Q: The target is a DUF596 domain-containing protein from Betaproteobacteria.

Target sequence: MKIDHIEDILRCSFGLWISGLFSAISGWNSGITFQEQREAFFGLLEQLLNEGKIKFCPPNEFWREGYDVWDADADTILEYLRSRWPIGASSEKDVSLTNYFYDMPAILWVAPDGTLHGS

Starting minibinder: SQLARPVTNVLEALIRVAVKKGAEDQIPAFEKIADEAIEEDTEEELKEASRKIDRGIREMLRQ

Structure prediction before any mutation:
């Protein structure tokens, strides 16, 4: 991964919707390209999933009382997220990208005490 | 602070969605949420504002 300020990015993103992580990458790394931002986004998601620092709610269960955790390995979750990325999105302001982020399963952030935090 | 930018970013996204969905009448309430959190400028208030605005976007997109 070619980005700086990873600890600050993660602190700023903790507890927010998945789009906040994407925005934080560019916010802490002025001058990176949209492609570099996307690569960093999925790289951070992979790292965080593998380290147990994030989880996701299941797809197609938009919301319920409390948080179900998607019982799948990191590769399955990442393939779901990657495969739905909007072809042709070229800017954070593209409406297709907004729709993508807000159609994703809820991200759940794991605090040091093990509690789950989400938006 | 560094957390004010996420609030303004998500507010801008909400405004775009609200215009597309014909929900412009909701924009002032979310602007107030953002403005109050930016004025308070604590991590807790800024993140809470971001979460509220994110929920607003999700509700608008479900319509």
């Amino acid at each position: 991964m070619k980005i700086d300020h990873i600890e600050d990015i993660l602190r700023c993103s903790f507890g927010l919707w998945i789009s906040g992580l994407f925005s934080a990458i560019s916010g802490w790394n002025s001058g990176i390209t949209f492609q570099e931002q996307r690569e960093a986004f999925f790289g951070l998601l992979e790292q965080l999933l593998n380290e147990g620092k994030i989880k996701f709610c299941p797809p197609n269960e938009f919301w319920r009382e409390g948080y179900d955790v998607w019982d799948a390995d990191a590769d399955t979750i990442l393939e779901y997220l990657r495969s739905r990325w909007p072809i042709g999105a070229s800017s954070e302001k593209d409406v297709s990208l907004t729709n993508y982020f807000y159609d994703m399963p809820a991200i759940l952030w794991v605090a040091p005490d093990g509690t789950l935090h989400g938006s | 602070s560094q957390l004010a930018r996420p609030v303004t970013n998500v507010l801008e996204a909400l405004i775009r969605v609200a215009v597309k969905k014909g929900a412009e009448d909701q924009i002032p309430a979310f602007e107030k949420i953002a403005d109050e959190a930016i004025e308070e400028d604590t991590e807790e208030e800024l993140k809470e504002a971001s979460r509220k605005i994110d929920r607003g976007i999700r509700e608008m997109l479900r319509q």

Every structure and binding effect here is computed, not measured.

Does V17Y disrupt the binder's association with the target?

A: Yes, association is predicted to weaken. In the binder's first helix, Val17 only grazes target Thr98, whereas tyrosine packs against it and hydrogen-bonds to target Asn99. Binder Arg16 gains a hydrogen bond to Thr98 but leaves target Lys93. With contacts mostly gained, the decline has no clear explanation. The starting design remains the running best.

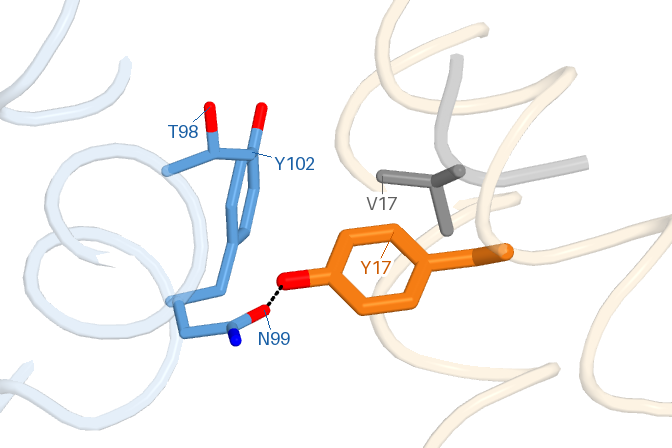
V17Y beside target Thr98, Asn99 and Tyr102, with the old side chain gray, the new one orange and target residues blue. The close-ups each come from a single predicted structure, whose polar contacts are dashed; only those that persist from model to model count as bonds in the text.

Q: Is the R16V+K47Q mutant better, worse or a tie?

A: Much worse, by prediction. In the third helix, binder Lys47 hydrogen-bonds to the backbone of target Arg11 and Phe14 and packs against Leu16. Glutamine trades all that for contact with target Cys12. Valine at binder position 16 loses target Lys93, and despite new contacts from binder Arg5 and Asn9, the third helix sheds some packing. Either substitution could be responsible.

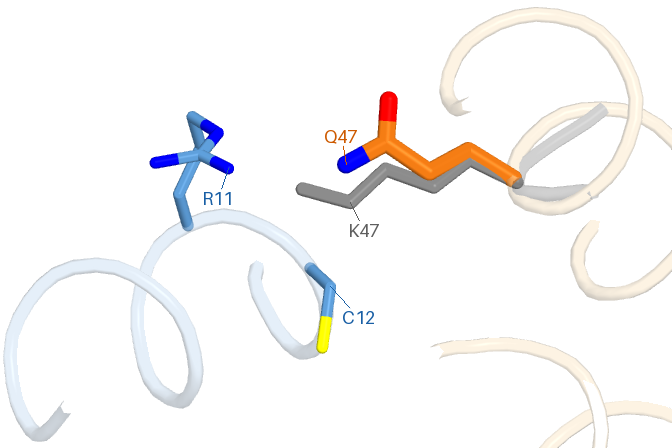
K47Q near target Arg11 and Cys12, with the old binder laid onto the new pose.

Q: Is binding lost with K47V+D54M?

A: Yes, predicted binding declines sharply, and the binder has no reliable placement. Binder Asp54, also in the third helix, normally rests against target Trp17 and Tyr102 and hydrogen-bonds to the tyrosine. Neither valine nor methionine is likely to replace the polar bonds removed, though their effects cannot be separated.

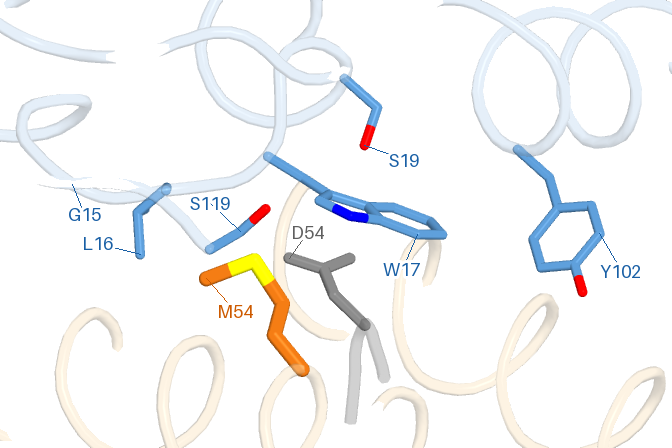
D54M among target Gly15, Leu16, Trp17, Ser19, Tyr102 and Ser119.

Q: How would you characterise the impact of I57V on the bound state?

A: The modelled bound state is destabilised. Binder Ile57, about a turn beyond Asp54, packs against target Tyr102. Valine still does, but being a carbon smaller it probably covers the ring less well. A new salt bridge from binder Glu43 to target Arg11 does not compensate.

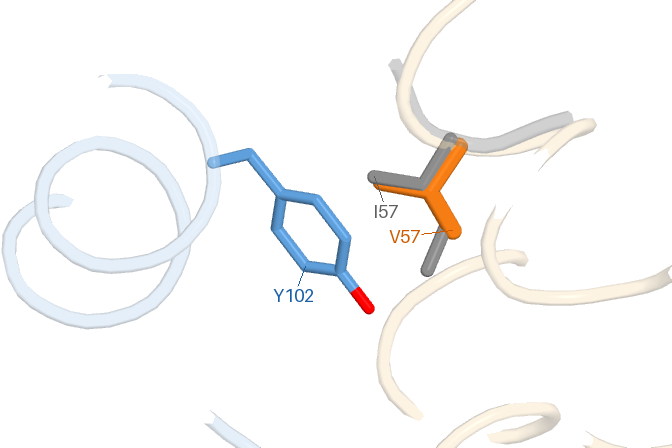
I57V beside target Tyr102.

Q: Does D54N+R62K disrupt association?

A: Yes, the predicted disruption is severe. Binder Asn54 keeps the hydrogen bond to target Tyr102 and adds bonds to target Ser119, but no longer packs against the tyrosine. Near the binder's end, Lys62 settles against target Phe62, which arginine only brushes. Binder Arg16, Ser50 and Arg58 lose packing partners, though Arg58 picks up target Trp63. Aspartate's charge may matter, but this pair cannot establish that.

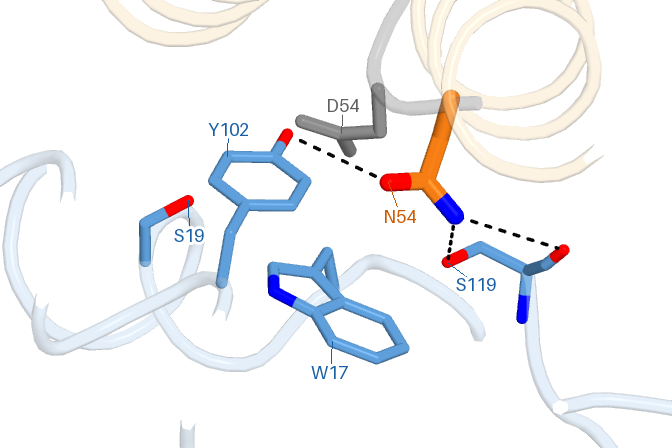
D54N with target Trp17, Ser19, Tyr102 and Ser119.

Q: Better, worse or a tie for I57T?

A: Worse, in the prediction. Threonine still meets target Tyr102, but is smaller and more polar than isoleucine. Together with the valine result, this suggests the ring is best served by isoleucine's larger nonpolar surface.

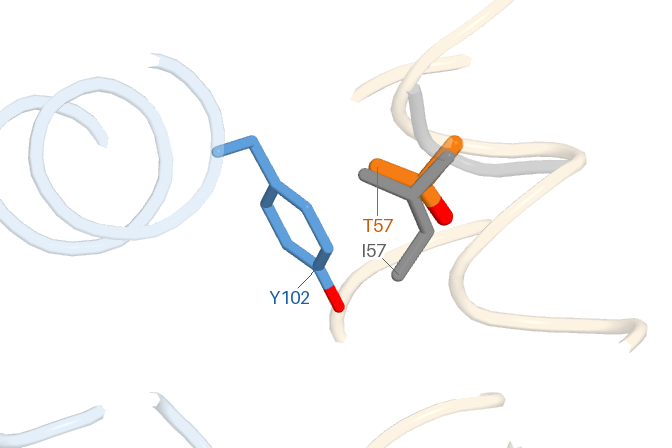
I57T beside target Tyr102.

Q: Is binding lost with E43R?

A: Yes, computed binding declines. Position 43, early in the binder's third helix, makes only glancing contact with target Arg11 before and after. The contacts don't explain the drop, but replacing a negative charge with a positive one near that arginine plausibly introduces repulsion.

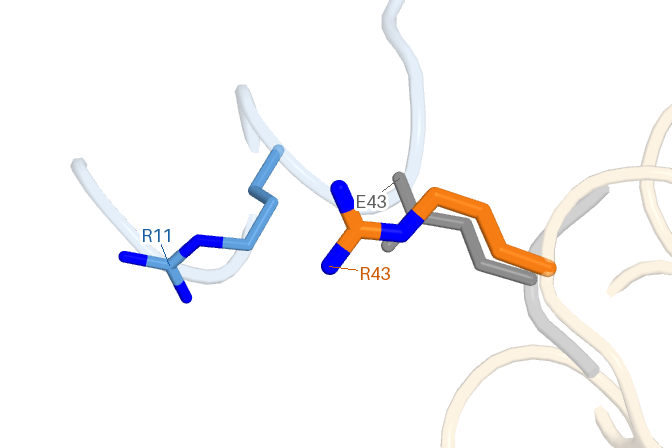
E43R near target Arg11.

Q: What is the impact of D54R on the bound state?

A: It is predicted to be strongly destabilised, with no dependable pose remaining. This substitution isolates binder position 54. A long, positive side chain probably cannot take over the short aspartate's place against target Trp17 and Tyr102.

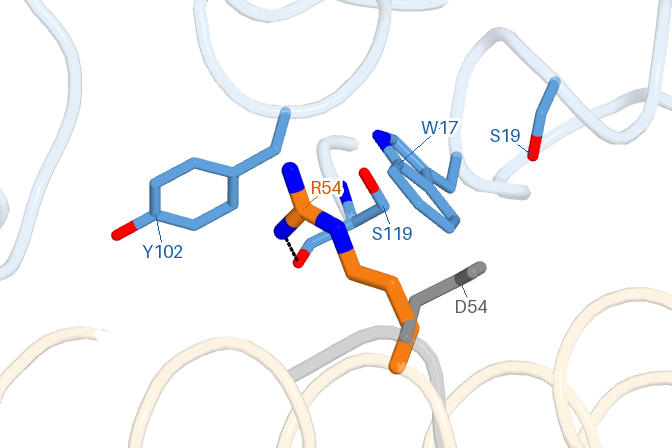
D54R with target Trp17, Ser19, Tyr102 and Ser119.

Q: Does N9S+R51I disrupt association?

A: Yes, modelled association suffers. In the first helix, binder Asn9 skims target Ser23, and serine skims both Ser23 and Glu92. In the third, isoleucine keeps Arg51's packing against target Ser119 and adds target Leu16. The contacts reveal no obvious loss, and neither substitution can be singled out.

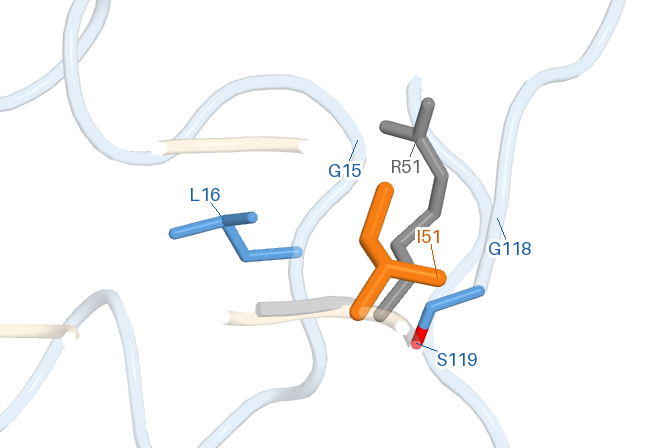
R51I near target Gly15, Leu16, Gly118 and Ser119.

Q: Would you tag R51E as better, worse or a tie?

A: Far worse, as predicted here. Binder Glu51 leaves target Ser119 for Leu16, while binder Arg16 gains contact with target Val95. Ser119 ends the target chain shown, so its terminal carboxylate may attract arginine and repel glutamate. That would also fit the milder decline of the mutant with neutral isoleucine here.

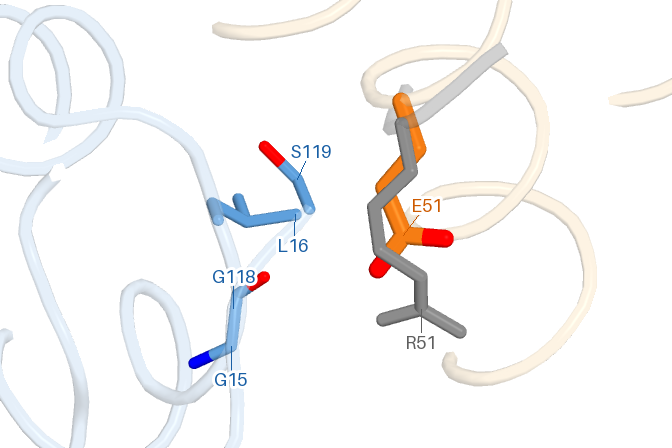
R51E near target Gly15, Leu16, Gly118 and Ser119.

Q: Is binding lost with S50L+I53L?

A: No, predicted binding is roughly preserved. In the third helix, Leu50 lies against target Leu16 just as serine does, and position 53 has no lasting target contact either way. Binder Glu12 and Glu43 form salt bridges with target Lys93 and Arg11, and binder Pro6 meets target Ser23, while binder Arg16 leaves Lys93. With no net gain, the starting design is still the running best.

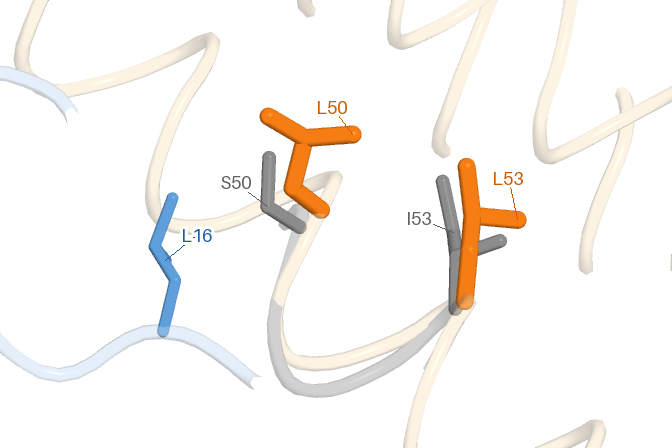
S50L+I53L with target Leu16.

Q: How does V19K+L61K affect the bound state?

A: The computed bound state is stabilised, and this mutant becomes the running best. Late in the third helix, binder Leu61 only packs against target Tyr102. Lysine keeps that contact, probably through its hydrocarbon stem, while its amino group hydrogen-bonds to target Asn99 and forms a salt bridge with Asp103. Binder Arg16 gains a bond to target Thr98, and binder Arg58 comes off Tyr102. Position 19, in the first helix, makes no steady target contact before or after. The contacts point to Lys61, but neither substitution is tested alone.

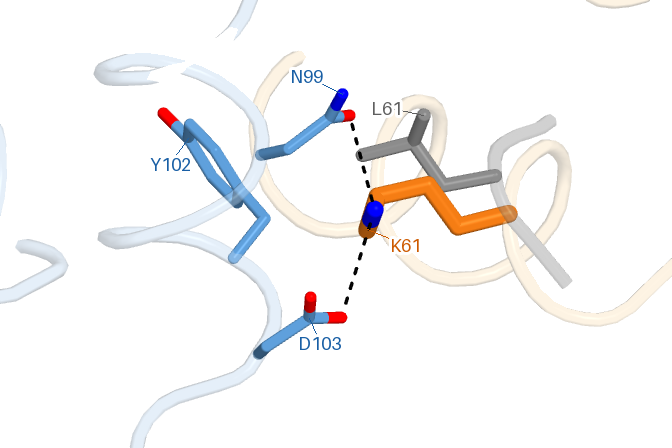
L61K with target Asn99, Tyr102 and Asp103.

Q: Does R55Y+R62L disrupt association?

A: Yes, it is predicted to be badly disrupted. In the third helix, binder Arg55 lightly touches target Trp63 and Ser119, and tyrosine brushes only Ser119. Binder Leu62 packs against target Phe62, as Arg62 does in the running best. Such small contact changes don't account for so large a drop, though losing positive charge near the target's chain end might contribute.

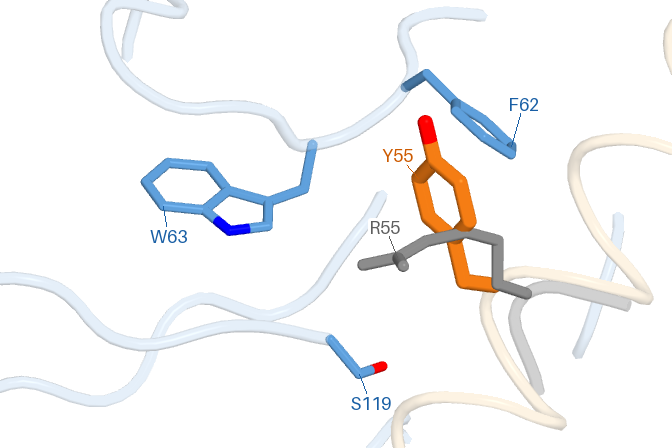
R55Y near target Phe62, Trp63 and Ser119.

Q: Is K20Q better, worse or a tie?

A: Better, by prediction, so it joins V19K+L61K in the running best. In the first helix, glutamine keeps Lys20's packing against target Val95 and adds a hydrogen bond to target Asn99. Its neutral amide can both donate and accept, which probably suits that asparagine. Binder Arg16 also reaches Val95, and binder Arg62 shifts from target Phe62 to Trp63.

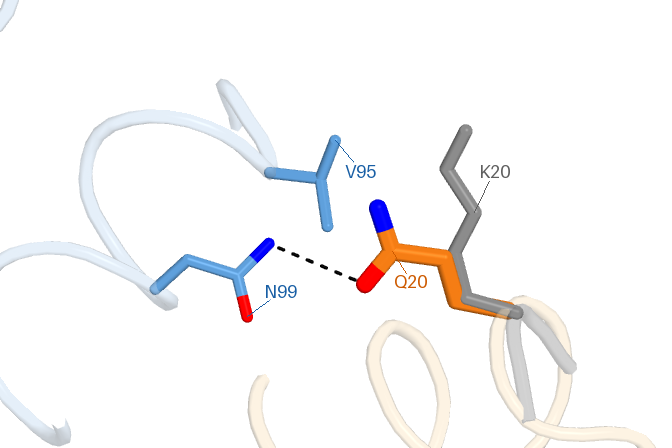
K20Q beside target Val95 and Asn99.

Q: Is binding lost with D25S?

A: No, it is expected to stay about the same. Position 25 lies in the binder's second helix, and neither aspartate nor serine makes sustained contact with the target. The substitution is not carried forward.

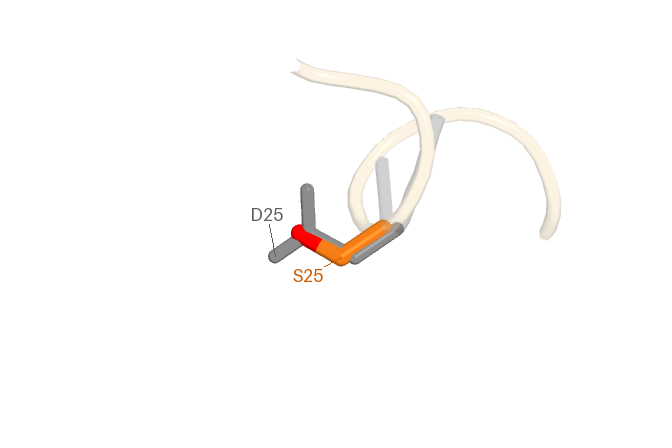
D25S, with no target residue close enough to be drawn.

Q: How would you characterise the impact of P6L on the bound state?

A: The modelled bound state is stabilised, and the substitution is kept. Early in the first helix, binder Pro6 scarcely reaches target Cys12, while leucine packs against both Cys12 and Ser23. Binder Gln2 now lies against target Gly27 and hydrogen-bonds to its backbone. Leucine probably fills the space better, and removing proline may also steady the helix.

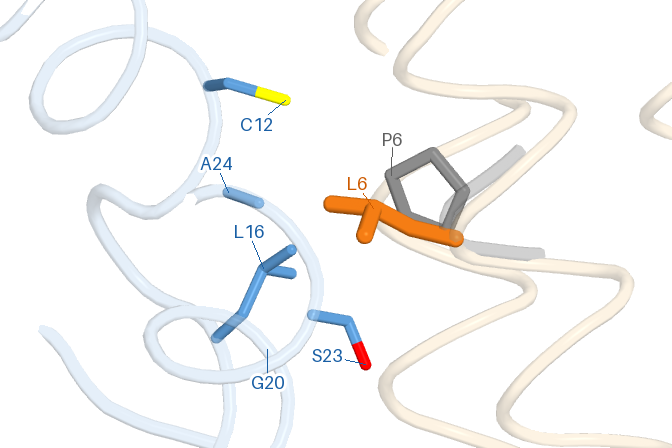
P6L among target Cys12, Leu16, Gly20, Ser23 and Ala24.

Q: Which design is best overall?

A: The mutant carrying P6L+V19K+K20Q+L61K. It is predicted to bind far better than the starting design, with a confidently modelled interface.

Final sequence: SQLARLVTNVLEALIRVAKQKGAEDQIPAFEKIADEAIEEDTEEELKEASRKIDRGIREMKRQ

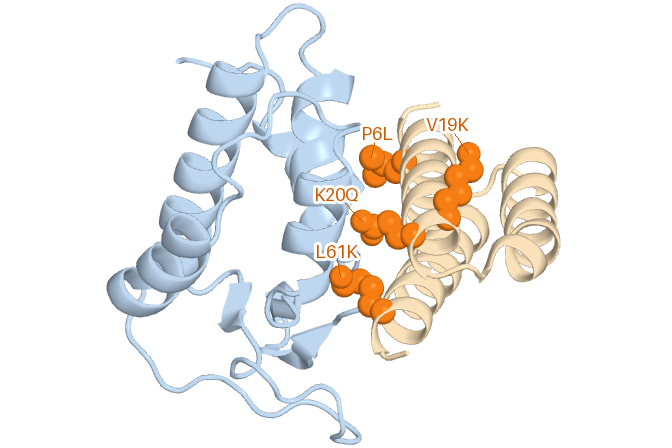
The final complex, with the target pale blue, the binder pale orange and side chains that differ from the start as orange spheres.

Q: What does this target want from a binder?

A: The predictions favour an interface carried by the first and third helices. Around target Trp17 and Tyr102, they favour short, acidic Asp54 and nonpolar Ile57 on the binder, with Lys61 packing against the tyrosine and reaching target Asn99 and Asp103.

Along the target's Arg11 to Leu16 stretch and at Ser119, the favoured design uses long, basic side chains that hydrogen-bond to backbone: Lys47, Arg51, Arg55 and Arg58. Of these, only Arg51 is tested alone.

In the first helix, the predictions favour leucine at position 6 against target Cys12 and Ser23, and glutamine at 20 beside target Val95 and Asn99. Binder Gln2, Leu3, Arg5 and Arg16 supply further contacts.

They disfavour replacing binder Asp54, shrinking Ile57, reversing the charge at 43 or 51, and placing tyrosine at 17. Extra contacts alone do not guarantee a predicted gain: the favoured designs add them while largely preserving those already there.